Interviewer: What surface does the binder cover on this target, an SDR family NAD(P)-dependent oxidoreductase from Mycobacteriaceae?

Designer: A largely hydrophobic helix face, the edge of a neighboring strand and a nearby arginine. All structures and outcomes here are computed, so they predict binding and do not measure it.

Interviewer: The target sequence is: MIGLVTEDATFLVLHAGSDRGYRIARGLLQAGCRVAVTGRCVTDLARILPGYPAGQVLAIAASQSQLPRVISRVQARWGAIDVIIDADTGAEHGGRDSTPLEAA

The starting minibinder, our first template, is: MEEYKELKKKAFKELKKMFDEEPKKIEYDDHWVLYGKLKKRYFIAIKIEDNEIILFRIDDEGGISEFGSIKYKDENVVESIKKIVEEIKKQ

Modelled complex:
């Protein structure tokens, strides 16, 4: 969690409409991170939003094939994405070329 | 809180009218989500906490953004909803 010392840390959570994705996104929002959430089901994504300002959370309903467009939109809003989390697999990826070494 | 149950019912009934057809409703413990279409656009209304409904619109690219809110505790909640629907119809 050292990489979350600033409240400006930006996460993109894929498949965020699942129960696991909901839990991950809400936890990150509670920690003060900026969180973008994406998935196919609008109402499942919408349940993530209550309680957080629009400057902290961004929801984009999209299919998997539209992921490049989602990434571009998050970057346009907040700049670099620090971490991309796939809620279906639990996999985490850096939003840049380097990968956080904590898991290694 | 549950103390606004009657205002919640009135707000839900009035919000339901704003959509071109029956919206989808999802109930959670203490709040609800309405999802539906008005003037070829999709909107979401989410009740948060005891006293506020947040309104979101969904753009052509799937982005969900807040555009307004309504406070339940106001006896004018129905009028507030009507004003927002009128503003949406003007867009």
């Amino acid at each position: 969690m050292i990489g979350l010392v600033t409240e400006d840390a930006t996460f993109l959570v894929l498949h965020a409409g699942s129960d696991r994705g909901y839990r991950i996104a809400r936890g990150l929002l509670q920690a003060g991170c900026r969180v973008a959430v994406t998935g196919r089901c609008v109402t499942d994504l919408a349940r993530i939003l209550p309680g957080y300002p629009a400057g902290q959370v961004l929801a984009i309903a999209a299919s998997q094939s539209q992921l490049p467009r989602v990434i571009s939109r998050v970057q346009a809003r907040w700049g670099a994405i620090d971490v991309i989390i796939d809620a279906d697999t639990g996999a985490e990826h850096g939003g840049r070329d380097s990968t956080p070494l904590e898991a290694a | 809180m549950e103390e606004y149950k009657e205002l919640k019912k009135k707000a839900f009934k009035e919000l339901k009218k704003m959509f071109d057809e029956e919206p989808k409703k999802i109930e959670y413990d203490d709040h609800w989500v309405l999802y539906g279409k008005l003037k070829k656009r999709y909107f979401i209304a989410i009740k948060i906490e005891d006293n506020e409904i947040i309104l979101f619109r969904i753009d052509d690219e799937g982005g969900i953004s807040e555009f307004g809110s309504i406070k339940y505790k106001d006896e004018n909640v129905v009028e507030s909803i009507k004003k927002i629907v009128e503003e949406i119809k003007k867009q």

Round 1 makes the edits I48M, E61K and I64V. What happens?

Designer: The modelled interface deteriorates sharply, leaving no reliable pose. In the template, binder I48 touches target P50, binder E61 forms a salt bridge with target R73, and binder I64 lies against target L49 and A59. Lysine could repel the arginine and valine fills less space, but the effects cannot be separated.

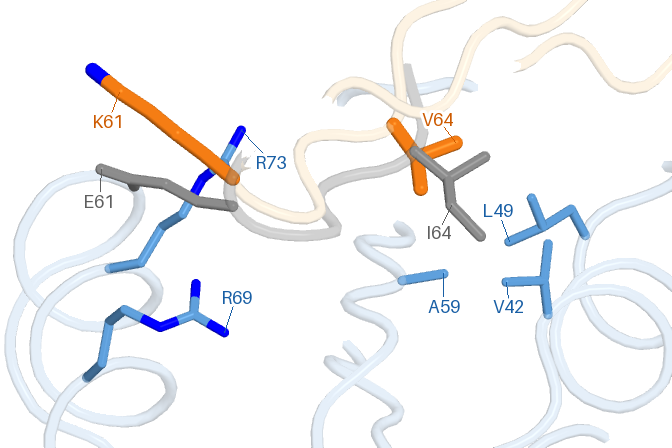
I64V and E61K, overlaid on the earlier pose near target L49, A59 and R73, with old side chains gray, new ones orange and target residues blue. Only one of the repeated predictions is pictured each time, with dashes for its possible hydrogen bonds; the description keeps to bonds found in a majority of the models.

Interviewer: Round 2 combines Y28S, I46Y and D59E.

Designer: It scores far below the template and cannot be placed confidently. The original side chains meet target R47, the A46/P50 patch and R73, respectively. Serine removes a ring, tyrosine adds bulk and glutamate lengthens a salt-bridging side chain; any could be responsible.

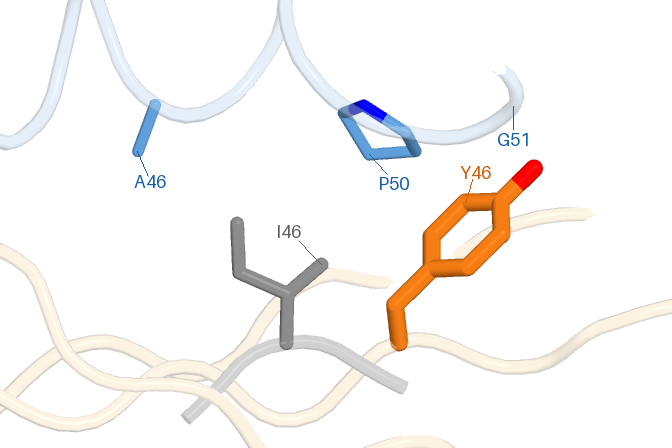
I46Y beside target A46, P50 and G51.

Interviewer: What about G62R alone in round 3?

Designer: The calculation strongly disfavors it, and the pose is uncertain. Binder G62, in strand 5, pairs backbone to backbone with target A61. Arginine may crowd that pairing or repel nearby target R73.

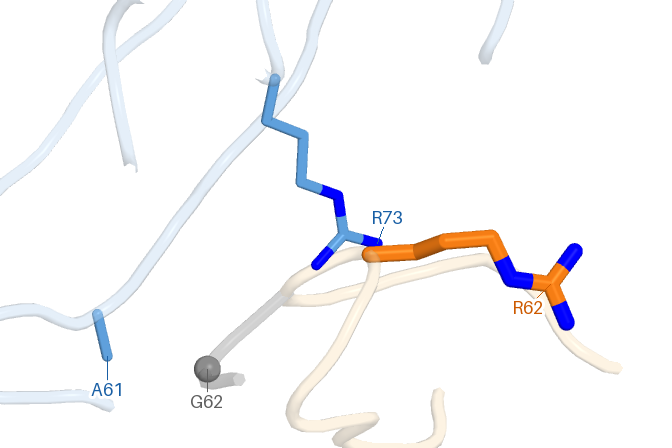
G62R overlaid on the earlier pose near target A61 and R73.

Interviewer: Round 4 tries K24T, D59Y and I64M.

Designer: That is a much poorer predicted binder, with no dependable pose. Binder K24 has no steady contact to lose, but tyrosine cannot keep the salt bridge to target R73, and methionine puts a flexible chain against target L49 and A59. No edit is isolated.

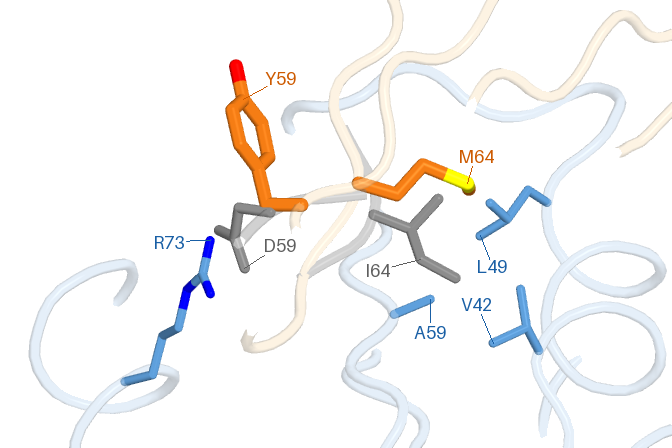
I64M and D59Y overlaid on the earlier pose near target V42, L49, A59 and R73.

Interviewer: And I46F, I58M and D59V in round 5?

Designer: The design falls far below the template, its placement unresolved. The binder isoleucines cover target A46, P50 and V42. Their replacements stay hydrophobic but change shape, while valine removes the charge facing target R73. Either change could matter.

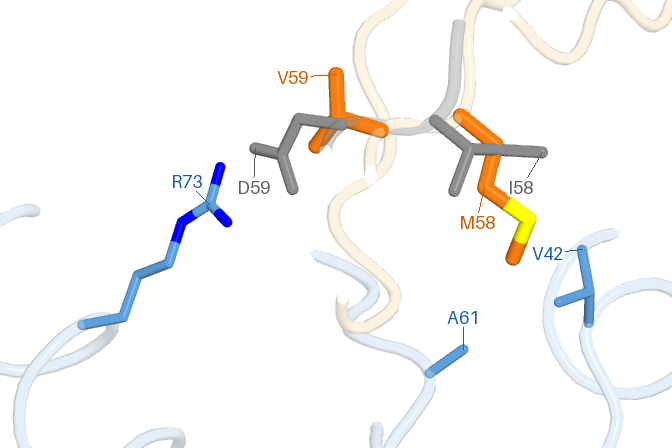
I58M and D59V overlaid on the earlier pose near target V42, A61 and R73.

Interviewer: Round 6 makes I26V, in strand 1.

Designer: The modelled interface improves, and this becomes the template. Valine keeps the contact with target T43, and binder Y28 gains a hydrogen bond to the backbone of target D44. The smaller side chain may let the strand settle closer.

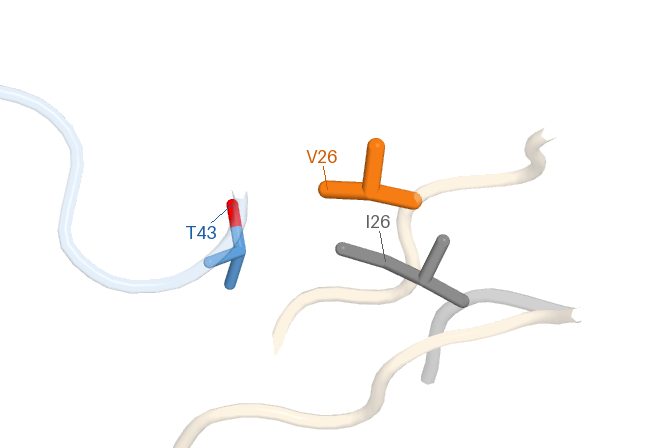
I26V beside target T43.

Interviewer: Round 7 makes Y28F, on the same strand.

Designer: It is heavily disfavored, and no trustworthy pose emerges. Binder Y28 rests against target D44 and R47 and hydrogen-bonds to D44. Phenylalanine lacks only the hydroxyl, suggesting that this template depends on that polar group.

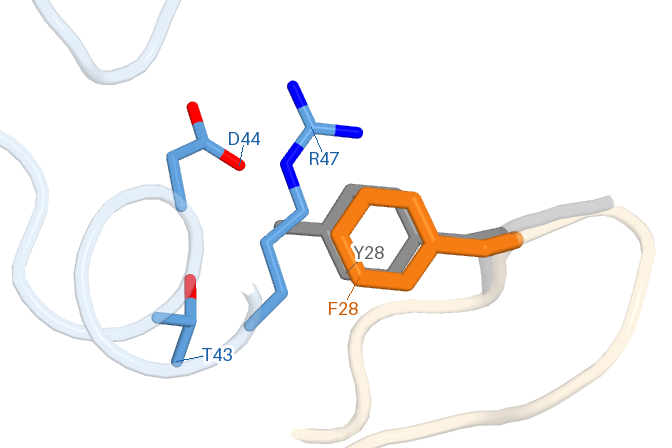
Y28F overlaid on the earlier pose near target T43, D44 and R47.

Interviewer: How do F12L, V33A and E66R fare in round 8?

Designer: They give a better predicted binder, and all are carried forward. Binder position 33, in strand 2, still touches target T43, while positions 12 and 66 have no steady contact before or after. Binder Y28 gains a hydrogen bond to that threonine, and binder I44 now touches it. Alanine may make room, though the credit belongs to the set.

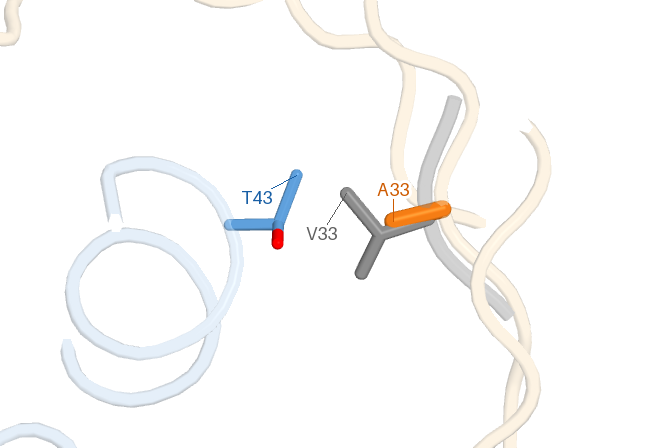
V33A beside target T43.

Interviewer: Round 9 pairs G36I with K47R.

Designer: The pair scores above the template and replaces it. Neither position had a steady contact; now binder R47, in strand 3, lies against target P50, while binder I36 still has none. The pose shifts, and binder Y28 loses hydrogen bonds to target T43 and D44. Instead, binder K24 hydrogen-bonds to target T43, and binder V26 and the E27 backbone engage target R47. Isoleucine might stiffen strand 2, but neither edit is tested alone.

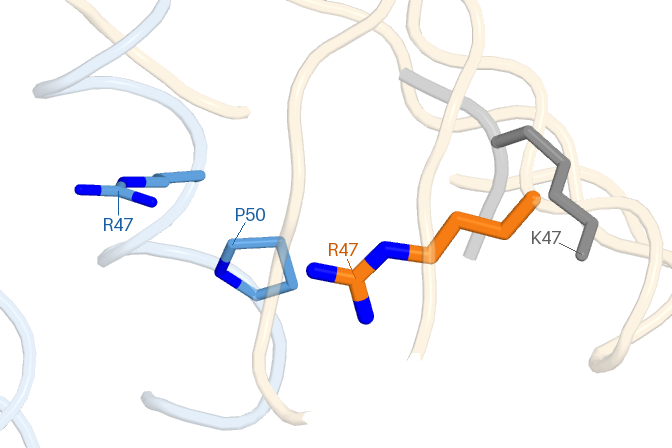
Binder edit K47R near target R47 and P50.

Interviewer: Round 10 tries I64F, in strand 5.

Designer: The modelled interface deteriorates greatly. Binder I64 sits among target V42, L45, L49 and A59, with its backbone bonded to A59. Phenylalanine keeps all that and adds target A46, so the contacts do not explain the drop. Perhaps the ring fits this hollow less comfortably.

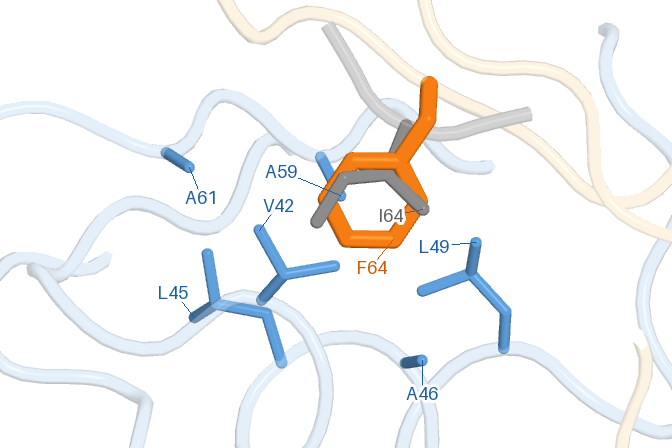
I64F among target V42, L45, A46, L49, A59 and A61.

Interviewer: What does A45T do in round 11?

Designer: It is a poorer predicted binder. Neither residue at this strand 3 position steadily touches the target, so the contacts offer no explanation.

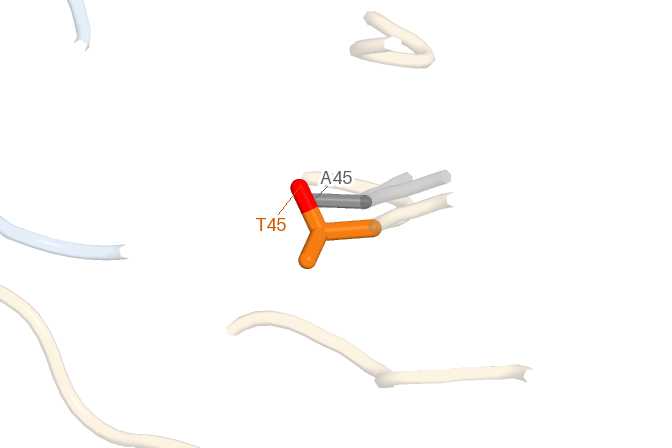
A45T, with no target residue close enough to draw.

Interviewer: Round 12 makes I54N, in strand 4.

Designer: The calculation disfavors it. Isoleucine covers target P50, whereas asparagine only grazes it. Binder Y28 and R66 find new contacts, but hydrogen bonds from binder D29 to target Y22 and from binder R66 to the target Y52 backbone disappear. A polar amide probably suits the proline ring less well.

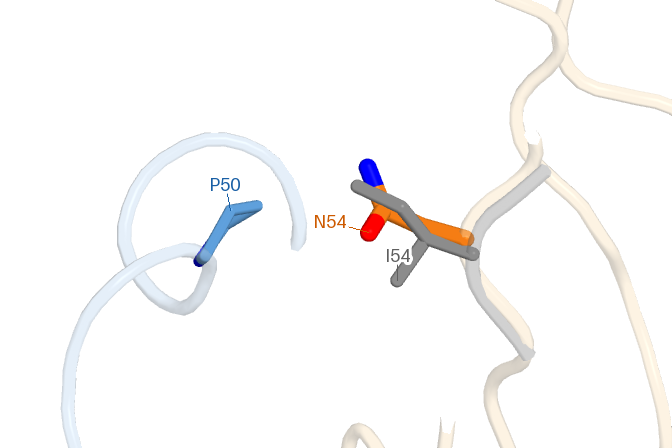
I54N beside target P50.

Interviewer: Round 13 brings F43V, I58V and E86K.

Designer: Together they score below the template. Binder position 43 keeps target V42 but trades A46 for T43, and the shortened position 58 hardly reaches V42. Position 86, in helix 2, stays out of contact. Thinner hydrophobic coverage may be the cost, despite a salt bridge gained between binder E61 and target R73.

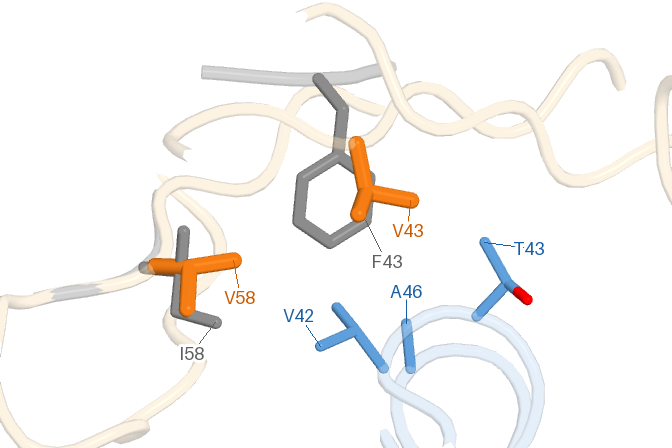
F43V and I58V near target V42, T43 and A46.

Interviewer: Round 14 combines L38G, G63V and I64F.

Designer: Predicted binding is far poorer, with no credible pose. Binder L38 has no steady contact, and binder G63 only skims target A59, I60 and R73. I64F is very costly alone, so the other edits are hard to judge.

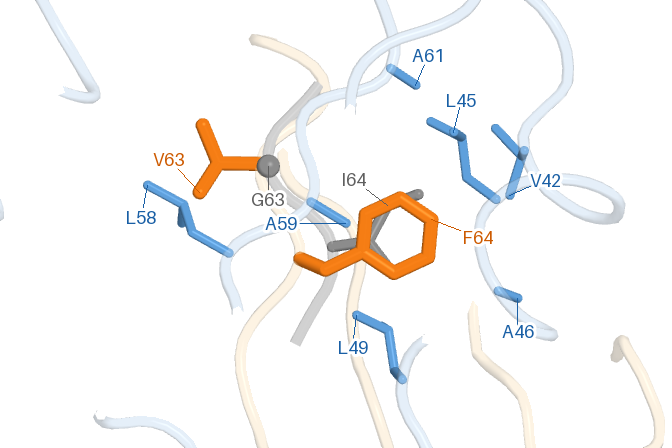
I64F and G63V near target V42, L45, L49, A59 and A61.

Interviewer: And Y42A, A45T and I64F in round 15?

Designer: The modelled interface deteriorates severely, and the binder's placement is unclear. Binder Y42 and A45 make no steady target contact in the template. Since A45T and I64F are each disfavored alone, this says little about Y42A.

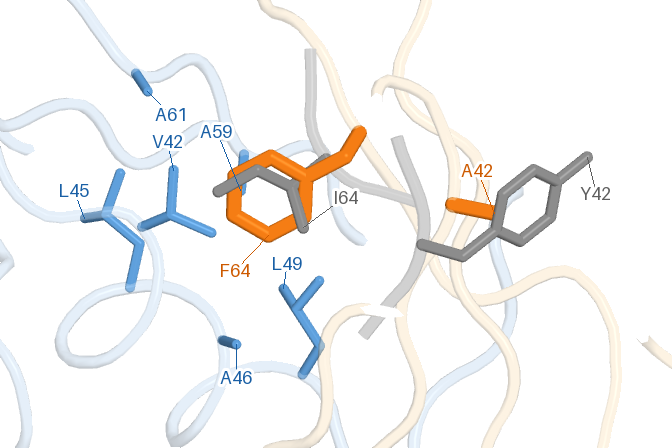
I64F and Y42A near target V42, L45, A46, L49 and A59.

Interviewer: Round 16 pairs A45T with G63V.

Designer: It scores below the template. Binder T45 stays out of contact, and binder V63 merely brushes the target strand and R73. Binder F56 gains target P50, but binder D59 loses its salt bridge to R73. Valine may disturb that arginine, although A45T could account for the decline.

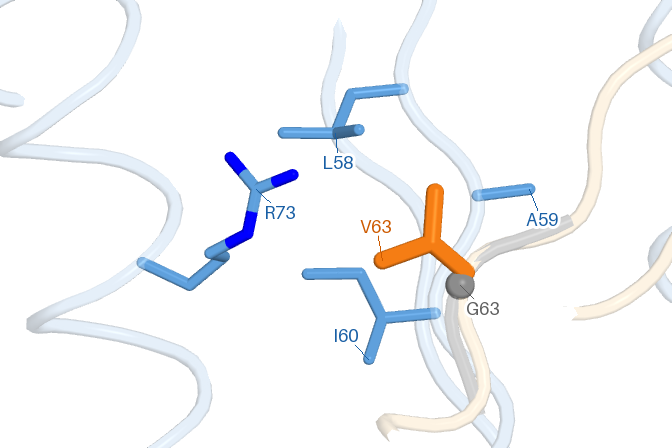
G63V near target L58, A59, I60 and R73.

Interviewer: What about Y35K, in strand 2, for round 17?

Designer: The calculation disfavors it by a wide margin and gives no firm pose. Binder Y35 lies against target T43. Lysine loses the flat ring and brings positive charge near target R47, either of which could hurt.

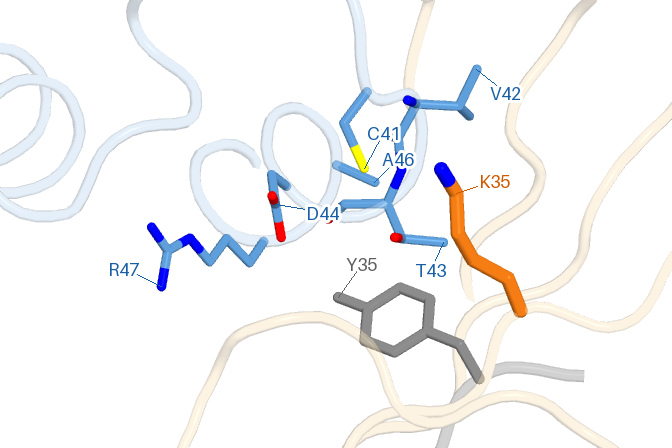
Y35K overlaid on the earlier pose near target V42, T43, D44 and R47.

Interviewer: Round 18 combines A45T, G63V and E86K.

Designer: It is a far poorer predicted binder. Binder V63 now presses against target R73, whose salt bridge passes from binder D59 to E61. The binder E27 bond to target R47 and the binder R47 contact with target P50 vanish. Compared with round 16, E86K seems to add a penalty, though neither it nor A45T steadily touches the target.

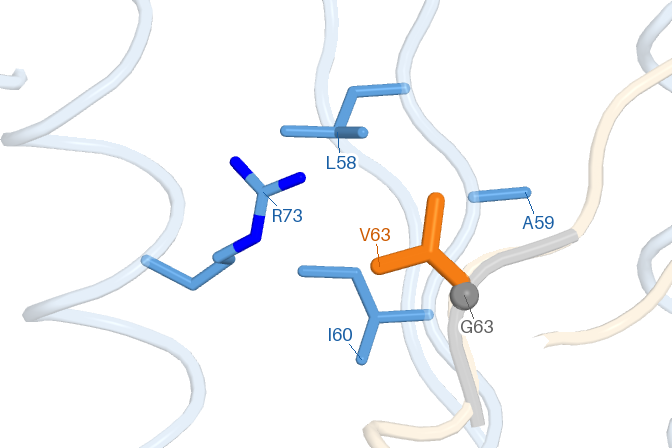
G63V beside target L58, A59, I60 and R73.

Interviewer: Which design is best overall?

Designer: The round 9 template, carrying F12L, I26V, V33A, G36I, K47R and E66R. It scores far above the start, with a confidently predicted interface.

Its sequence is: MEEYKELKKKALKELKKMFDEEPKKVEYDDHWALYIKLKKRYFIAIRIEDNEIILFRIDDEGGISRFGSIKYKDENVVESIKKIVEEIKKQ

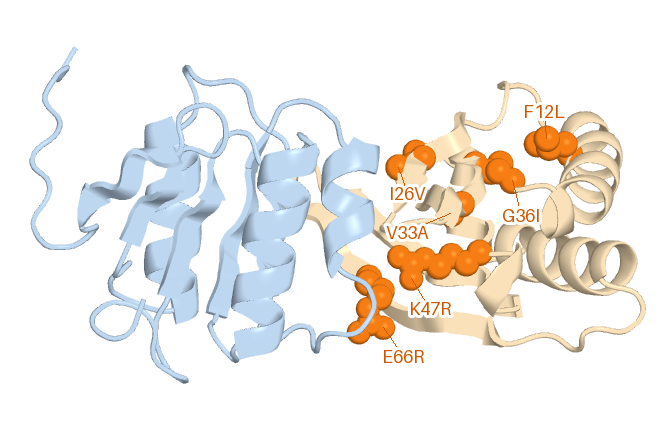
The final complex, with the target pale blue, the binder pale orange and side chains that differ from the start as orange spheres.

Interviewer: So what does this target want from a binder?

Designer: The predictions favor a sheet whose hydrophobic side chains cover target V42, L45, A46, L49 and P50. Here that means binder F43, I54, F56, I58 and I64, with R47 also against the proline and the Y35 ring against target T43. Binder G62 and I64 pair through their backbones with target A61 and A59.

Around that core, the favored design has small side chains at binder positions 26 and 33, and polar links from binder D59 to target R73, K24 to T43, D29 to Y22 and R66 to the Y52 backbone. The Y28 hydroxyl appears important before the pose shifts, but is not among the final contacts.

The clearest things to avoid, from single edits to the binder, are arginine at 62, phenylalanine at 64, lysine at 35, asparagine at 54 and threonine at 45. Combined edits also suggest, less firmly, keeping glycine at 63, aspartate at 59 and glutamate at 86, and not shrinking the side chains over target V42.